The target was a phage baseplate plug family protein from Enterobacterales, or possibly one domain of it, and the binder was a 120-residue nanobody.

Target sequence: MTSSVSRLPLTTENQEFDSSISGVTYKFRLLWRGEFWTLDMMDSSGDAIINGIPLVTGVDLLGQYAHLSLGFSLYVINSTGDDDPTDTTLGVTSNLYIVTE

Starting nanobody: DVQLVESGGGLVQPGGSLRLSCAASGDVSGIKLMGWYRQAPGKQRELVATITNGGTIKYADSVKGRFTISRDNAKNTVYLQMNSLRPEDTAVYYCNALYLDDDLDLSLYWGQGTLVTVSS

The site on the target comprised strand residues, including Val5, Arg7, Tyr75, Ile77, Tyr97 and Val99, and loop residues such as Met1, Ser3, Gly58, Ser79 and Asp82. Numbering is sequential along each chain and follows no antibody scheme. All structures and outcomes here were computed, and none was measured. Each variant was compared with the baseline, the best design up to that point, and every replacement was made in the binder.

## Positions 50, 52, 55 and 96

The first variant had glycine in place of Thr50, aspartate in place of Thr52, alanine in place of Gly55 and serine in place of Asn96. The threonines had hydrogen-bonded to the target's Gly58 backbone and Asp82, respectively; Gly55 and Asn96 had only grazed the target. Predicted binding dropped sharply. Asp52 lay close to the target's Asp82, suggesting charge repulsion, though the loss of the Thr50 bond may also have contributed.

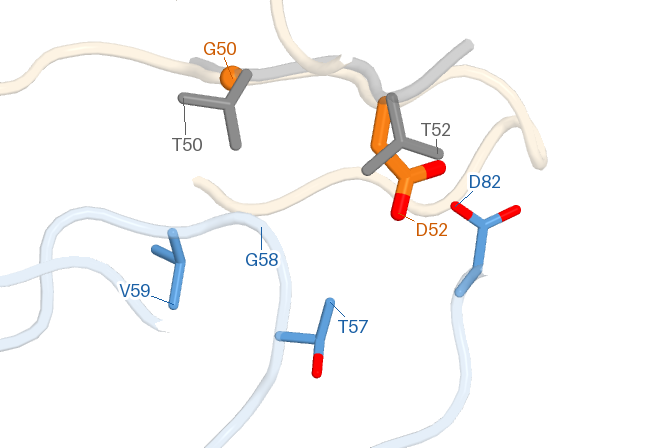
Aspartate at 52 and glycine at 50 near target Gly58 and Asp82, with old side chains gray, new ones orange and target residues blue. Here and below, any dashes link polar atoms that lie close in one sampled model; the text counts only contacts that most of the models share.

## Positions 32, 96, 106 and 108

Tyrosine was put in place of Lys32, arginine in place of Asn96, aspartate in place of Leu106 and isoleucine in place of Leu108. On the target, Lys32 had touched Ile77 and the Asn78 backbone, Asn96 had grazed Tyr75, Leu106 had rested on Val5, Ile77 and Tyr97, and Leu108 on Ser3. The model suggested severely hindered recognition. No reliable complex emerged, and no single replacement could be blamed.

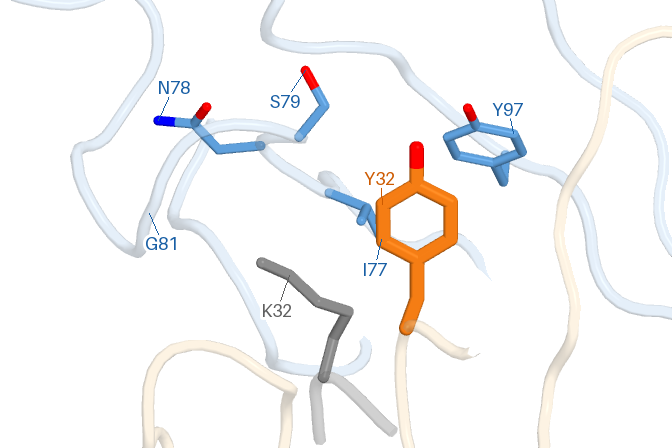
Tyrosine at 32 with target Ile77, Asn78 and Ser79.

## Position 100

Histidine was put in place of Leu100, a CDR3 residue lying against the target's Ile77 and Ser79. The modeled complex indicated much looser binding. His100 made no lasting contact, so lost packing may have mattered, although this did not establish that the position had to be nonpolar.

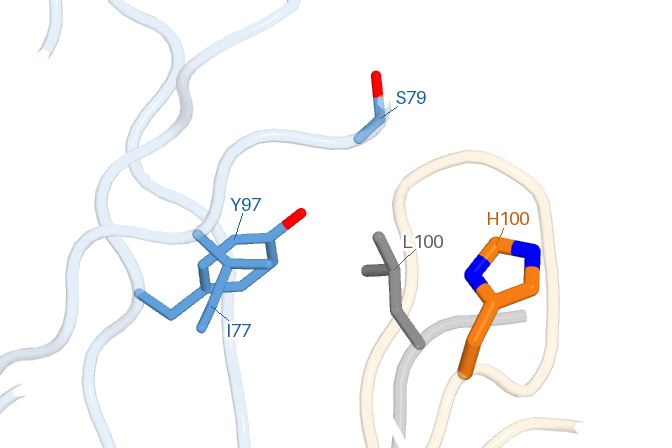
Histidine at 100 with target Ile77, Ser79 and Tyr97.

## Aspartate at 98

Leu98, in CDR3, had packed against the target's Tyr75 and Ile77. The variant with aspartate in its place was predicted to bind far less favorably than the baseline. It could not be placed with confidence, probably because covering a carboxylate with nonpolar surface strips away its water without compensation.

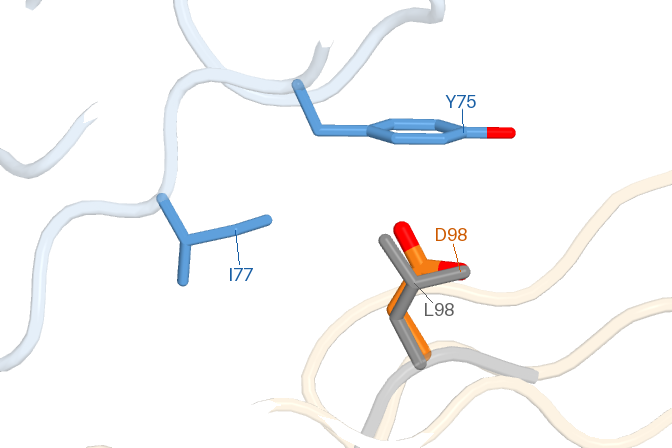
Aspartate at 98, laid onto the baseline pose, with target Tyr75 and Ile77.

## Phenylalanine at 98

Phenylalanine was next put in place of the same Leu98, beside the target's Tyr75 and Ile77. The prediction was improved binding, and this variant became the baseline. Phe98 contacted Tyr75 but no longer Ile77, while the binder's Trp110 gained a hydrogen bond to the target's Ser3. A broad nonpolar ring plausibly suited the tyrosine better.

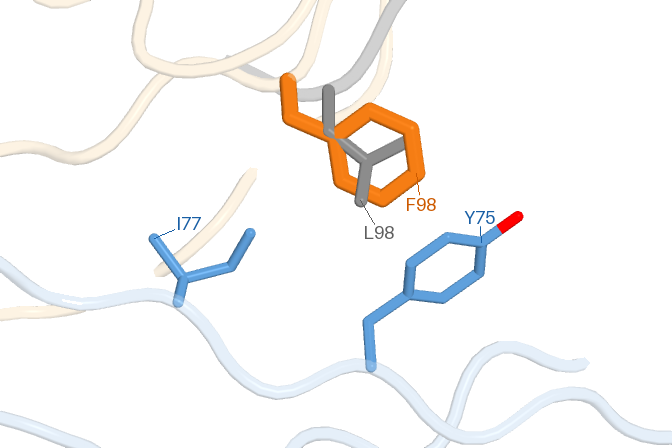
Phenylalanine at 98 with target Tyr75 and Ile77.

## Positions 104 and 106

This variant had phenylalanine in place of Leu104, whose backbone had bonded to the target's Arg7 and Tyr97, and arginine in place of Leu106, which had covered the target's Val5, Ile77 and Tyr97. Predicted binding fell steeply. Arg106 lost Ile77, and Phe104 held no stable contact. A charge on this nonpolar patch may have displaced the loop, though neither replacement was tested alone.

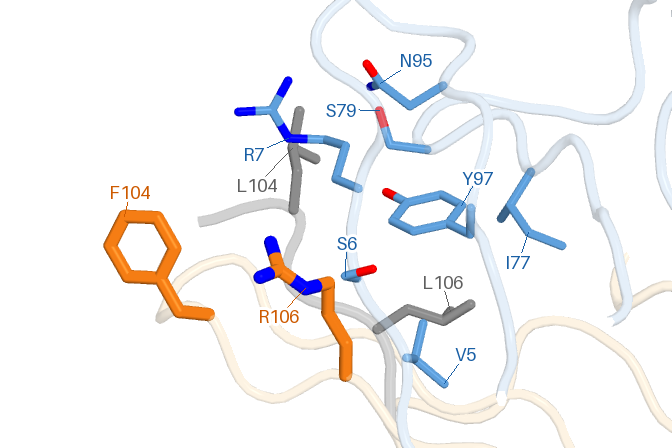
Arginine at 106 and phenylalanine at 104 with target Val5, Arg7, Ile77 and Tyr97.

## Positions 106 and 108

Tryptophan was put in place of Leu106, on the same patch, and isoleucine in place of Leu108, which now touched the target's Ser3 and Val99. According to the model, recognition was greatly impaired. The binder had no dependable placement; the indole may have been too bulky, but its effect was not isolated.

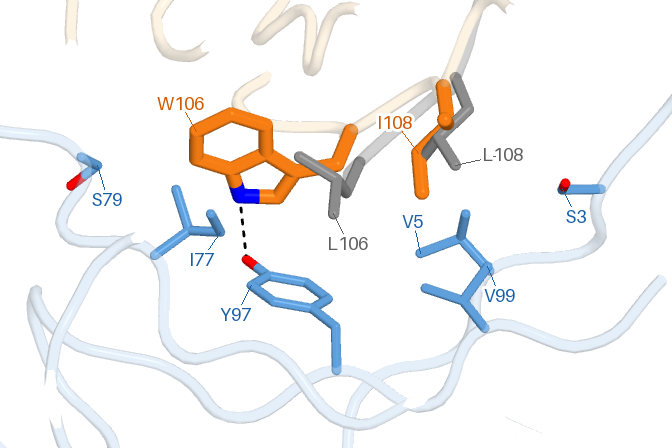
Tryptophan at 106 and isoleucine at 108 with target Ser3, Val5, Ile77, Tyr97 and Val99.

## Positions 33 and 106

Lysine in place of Leu33, a CDR1 residue resting on the target's Gly58, was combined with serine in place of Leu106, over the target's Val5, Ile77 and Tyr97. Modeling pointed to far looser binding. The arrangement of the complex was uncertain, and either loss of nonpolar surface could have been responsible.

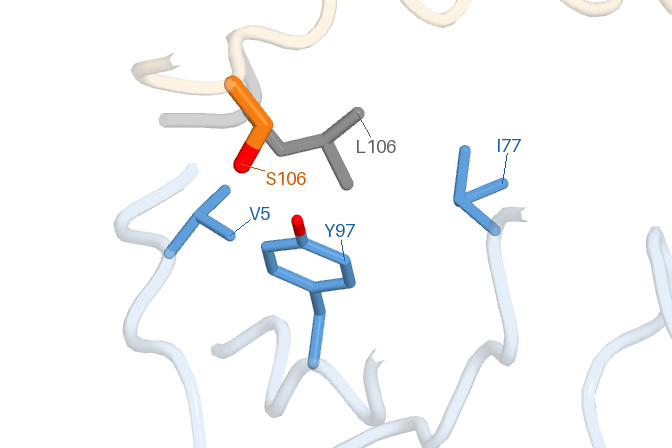
Serine at 106, laid onto the baseline pose, with target Val5, Ile77 and Tyr97.

## Position 56

Thr56, in CDR2, had hydrogen-bonded to the target's Asp82. With histidine in its place, the variant was expected to bind about as favorably as the baseline, which was retained. His56 only brushed Asp82, suggesting that this bond was dispensable while the binder's Thr52 supplied another.

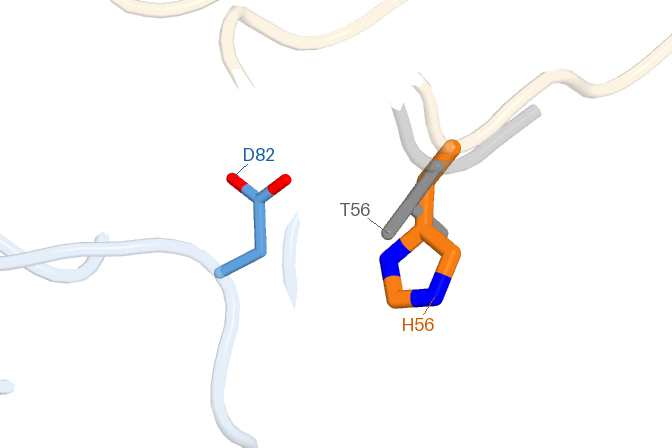
Histidine at 56 with target Asp82.

## Position 106

Asparagine was put in place of Leu106, which had spanned the target's Val5, Ile77 and Tyr97. Binding was predicted to be greatly weakened. Asn106 reached only Val5, and the binder's Lys32 and Leu100 lost interactions with the target's Ser79. Because asparagine is near leucine in size, polarity was the likely cause.

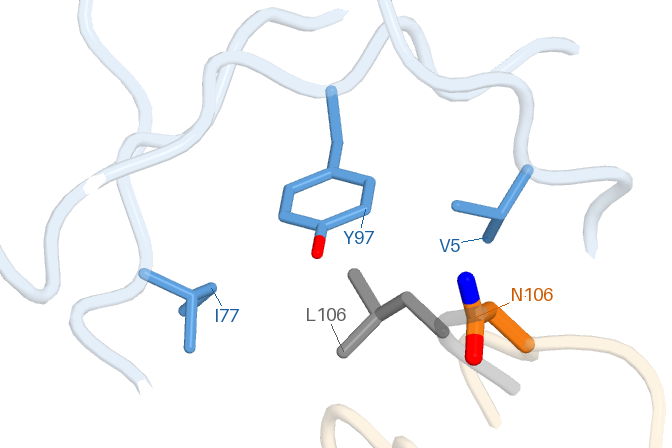
Asparagine at 106 with target Val5, Ile77 and Tyr97.

## Positions 98 and 100

Serine was tried in place of Phe98 and glycine in place of Leu100, which had touched the target's Tyr75 and Ser79, respectively. Computed binding dropped heavily. No convincing complex formed, consistent with the removal of two large nonpolar side chains at once.

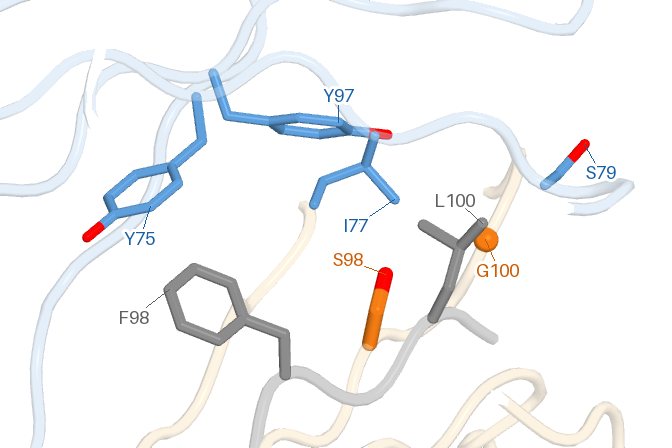
Serine at 98 and glycine at 100 with target Tyr75, Ile77 and Ser79.

## Positions 32 and 108

Glutamate was put in place of Lys32, which had contacted the target's Ile77 and Ser79, and phenylalanine in place of Leu108, beside the target's Ser3 and Val99. The model suggested much poorer recognition. Glu32 kept Ile77 but lost the hydrogen bond to the Ser79 backbone, while Phe108 lay against the target's Val5, Tyr75 and Val99. Either the charge reversal or the added bulk may have been responsible.

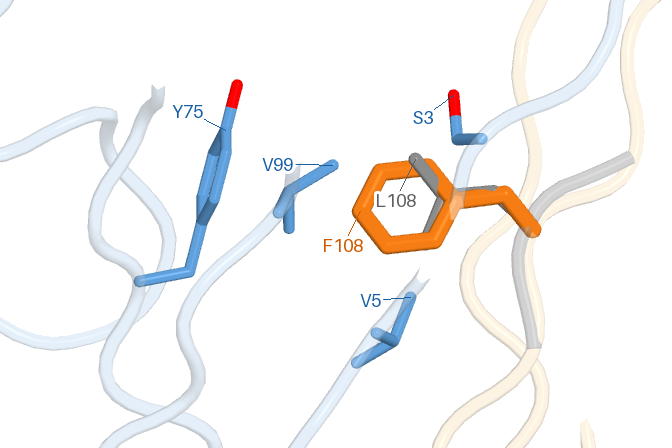
Phenylalanine at 108 with target Ser3, Val5, Tyr75 and Val99.

## Positions 98, 100, 104 and 106

This variant had tyrosine in place of Phe98, proline in place of Leu100, methionine in place of Leu104 and phenylalanine in place of Leu106. The old CDR3 residues had engaged the target's Val5, Arg7, Tyr75, Ile77, Ser79 and Tyr97. Modeled binding loosened greatly. No trustworthy structure resulted; proline may have distorted the loop, or the ring at 106 may have fitted poorly.

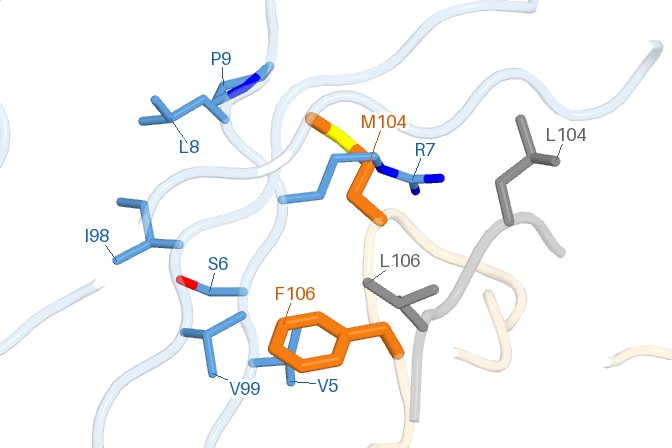
Phenylalanine at 106 and methionine at 104, laid onto the baseline pose, with target Val5, Arg7 and Val99.

## Positions 28, 33, 98 and 104

Isoleucine was put in place of both Val28 and Leu33, leucine in place of Phe98, and aspartate in place of Leu104. Val28 had made no steady contact; the others had met the target at Gly58, at Tyr75, and at Arg7 and Tyr97, respectively. The variant was predicted to bind less favorably than the baseline. Asp104 nevertheless kept both backbone bonds, and the binder's Asp105 gained a salt bridge to the target's Arg7. Giving up Phe98 may have outweighed this gain.

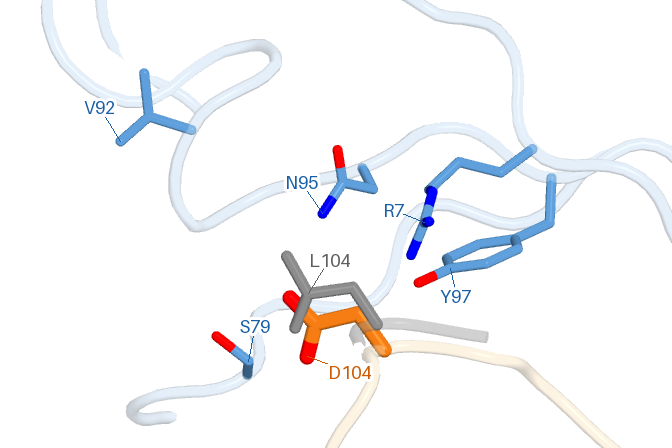
Aspartate at 104 with target Arg7, Ser79 and Tyr97.

## Positions 100 and 104

Aspartate in place of Leu100, which had touched the target's Ser79, was paired with phenylalanine in place of Leu104, whose backbone had bonded to the target's Arg7 and Tyr97. Predicted binding improved, and both replacements entered the baseline. Asp100 made no persistent contact, whereas Phe104 packed against Ser79 and kept the Tyr97 bond. The ring may have taken over the role of Leu100, which would also implicate Arg106 in the earlier variant containing Phe104.

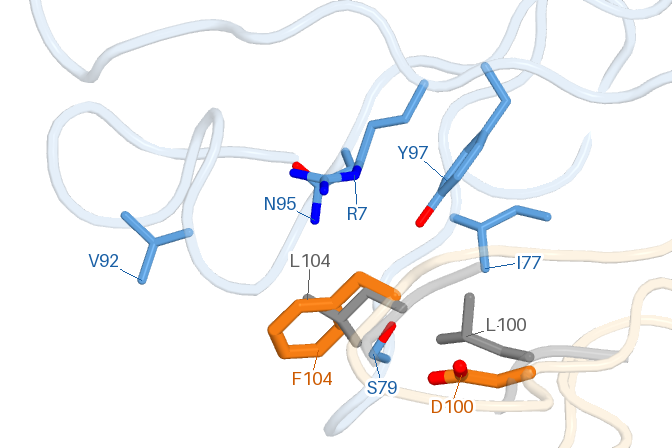
Phenylalanine at 104 and aspartate at 100 with target Arg7, Ser79 and Tyr97.

## Positions 52, 55, 100 and 108

Serine was tried in place of Thr52, asparagine in place of Gly55, leucine in place of Asp100 and isoleucine in place of Leu108. Thr52 had bonded to the target's Asp82, Gly55 had grazed it, Asp100 had lacked a partner, and Leu108 had touched the target's Ser3. Computed binding rose, and all four were carried forward. Ser52 kept the Asp82 bond, Leu100 met the target's Ser79, and Ile108 reached its Ser3, Val5 and Val99. The backbones of binder residues 103 and 104 also regained bonds to the target's Arg7. Fuller CDR3 packing may have helped, although the replacements acted together.

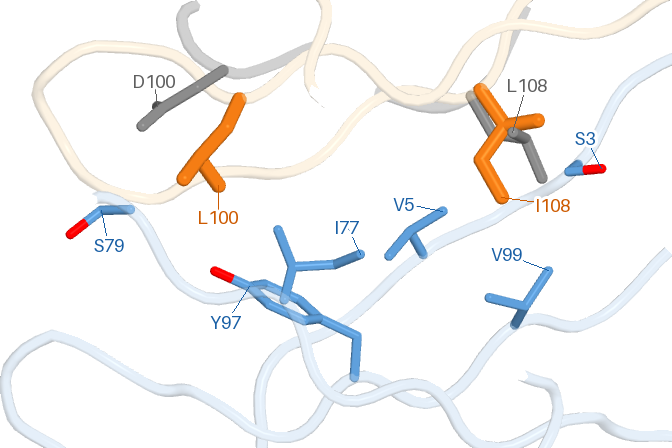
Isoleucine at 108 and leucine at 100 with target Ser3, Val5, Ser79 and Val99.

## Position 52

Threonine was put in place of Ser52, which had hydrogen-bonded to the target's Asp82. The model suggested poorer recognition, so serine was kept. Thr52 preserved the bond and added packing, and the binder gained hydrogen bonds elsewhere, so the contacts did not explain the result.

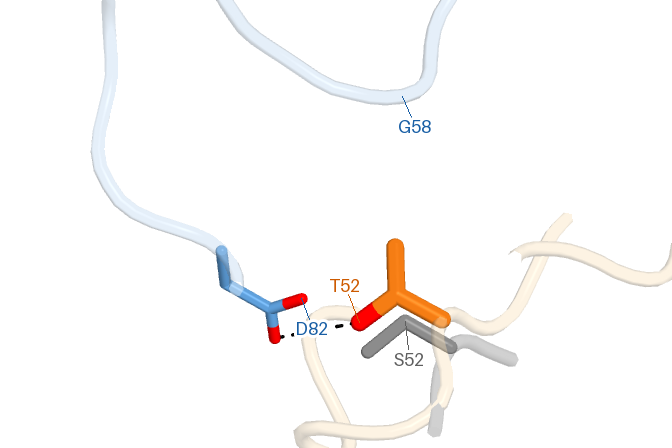
Threonine at 52 with target Gly58 and Asp82.

## The resulting design

The best design carried Ser52, Asn55, Phe98, Phe104 and Ile108. It was predicted to bind far better than the starting nanobody, through a confidently modeled interface.

Final sequence: DVQLVESGGGLVQPGGSLRLSCAASGDVSGIKLMGWYRQAPGKQRELVATISNGNTIKYADSVKGRFTISRDNAKNTVYLQMNSLRPEDTAVYYCNAFYLDDDFDLSIYWGQGTLVTVSS

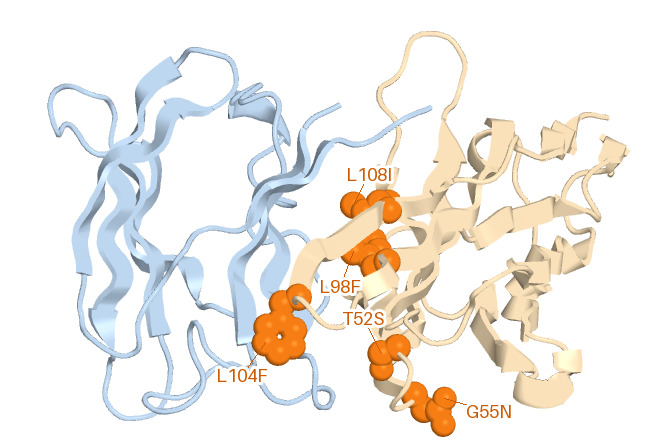
The final complex, with the target pale blue, the binder pale orange and side chains differing from the start as orange spheres.

The predictions favored a largely nonpolar CDR3 laid across the target's strands. Leu106 covered the target's Val5, Ile77 and Tyr97, and every variant replacing it fared far worse, although only asparagine was tested alone. Position 98 favored phenylalanine against the target's Tyr75. Phe104, Leu100 and Ile108 completed the surface, but their gains came only in combination. Backbone bonds from residues 103 and 104 held the target's Arg7, and 104 also bonded to its Tyr97. Outside CDR3, Lys32 met the target's Ile77 and Ser79, and serine was preferred to threonine at 52, opposite the target's Asp82, while position 56 tolerated histidine. The predictions argued against aspartate at 98, histidine at 100 and polar residues at 106 and, less certainly, against aromatic bulk at 106 or a negative charge at 52.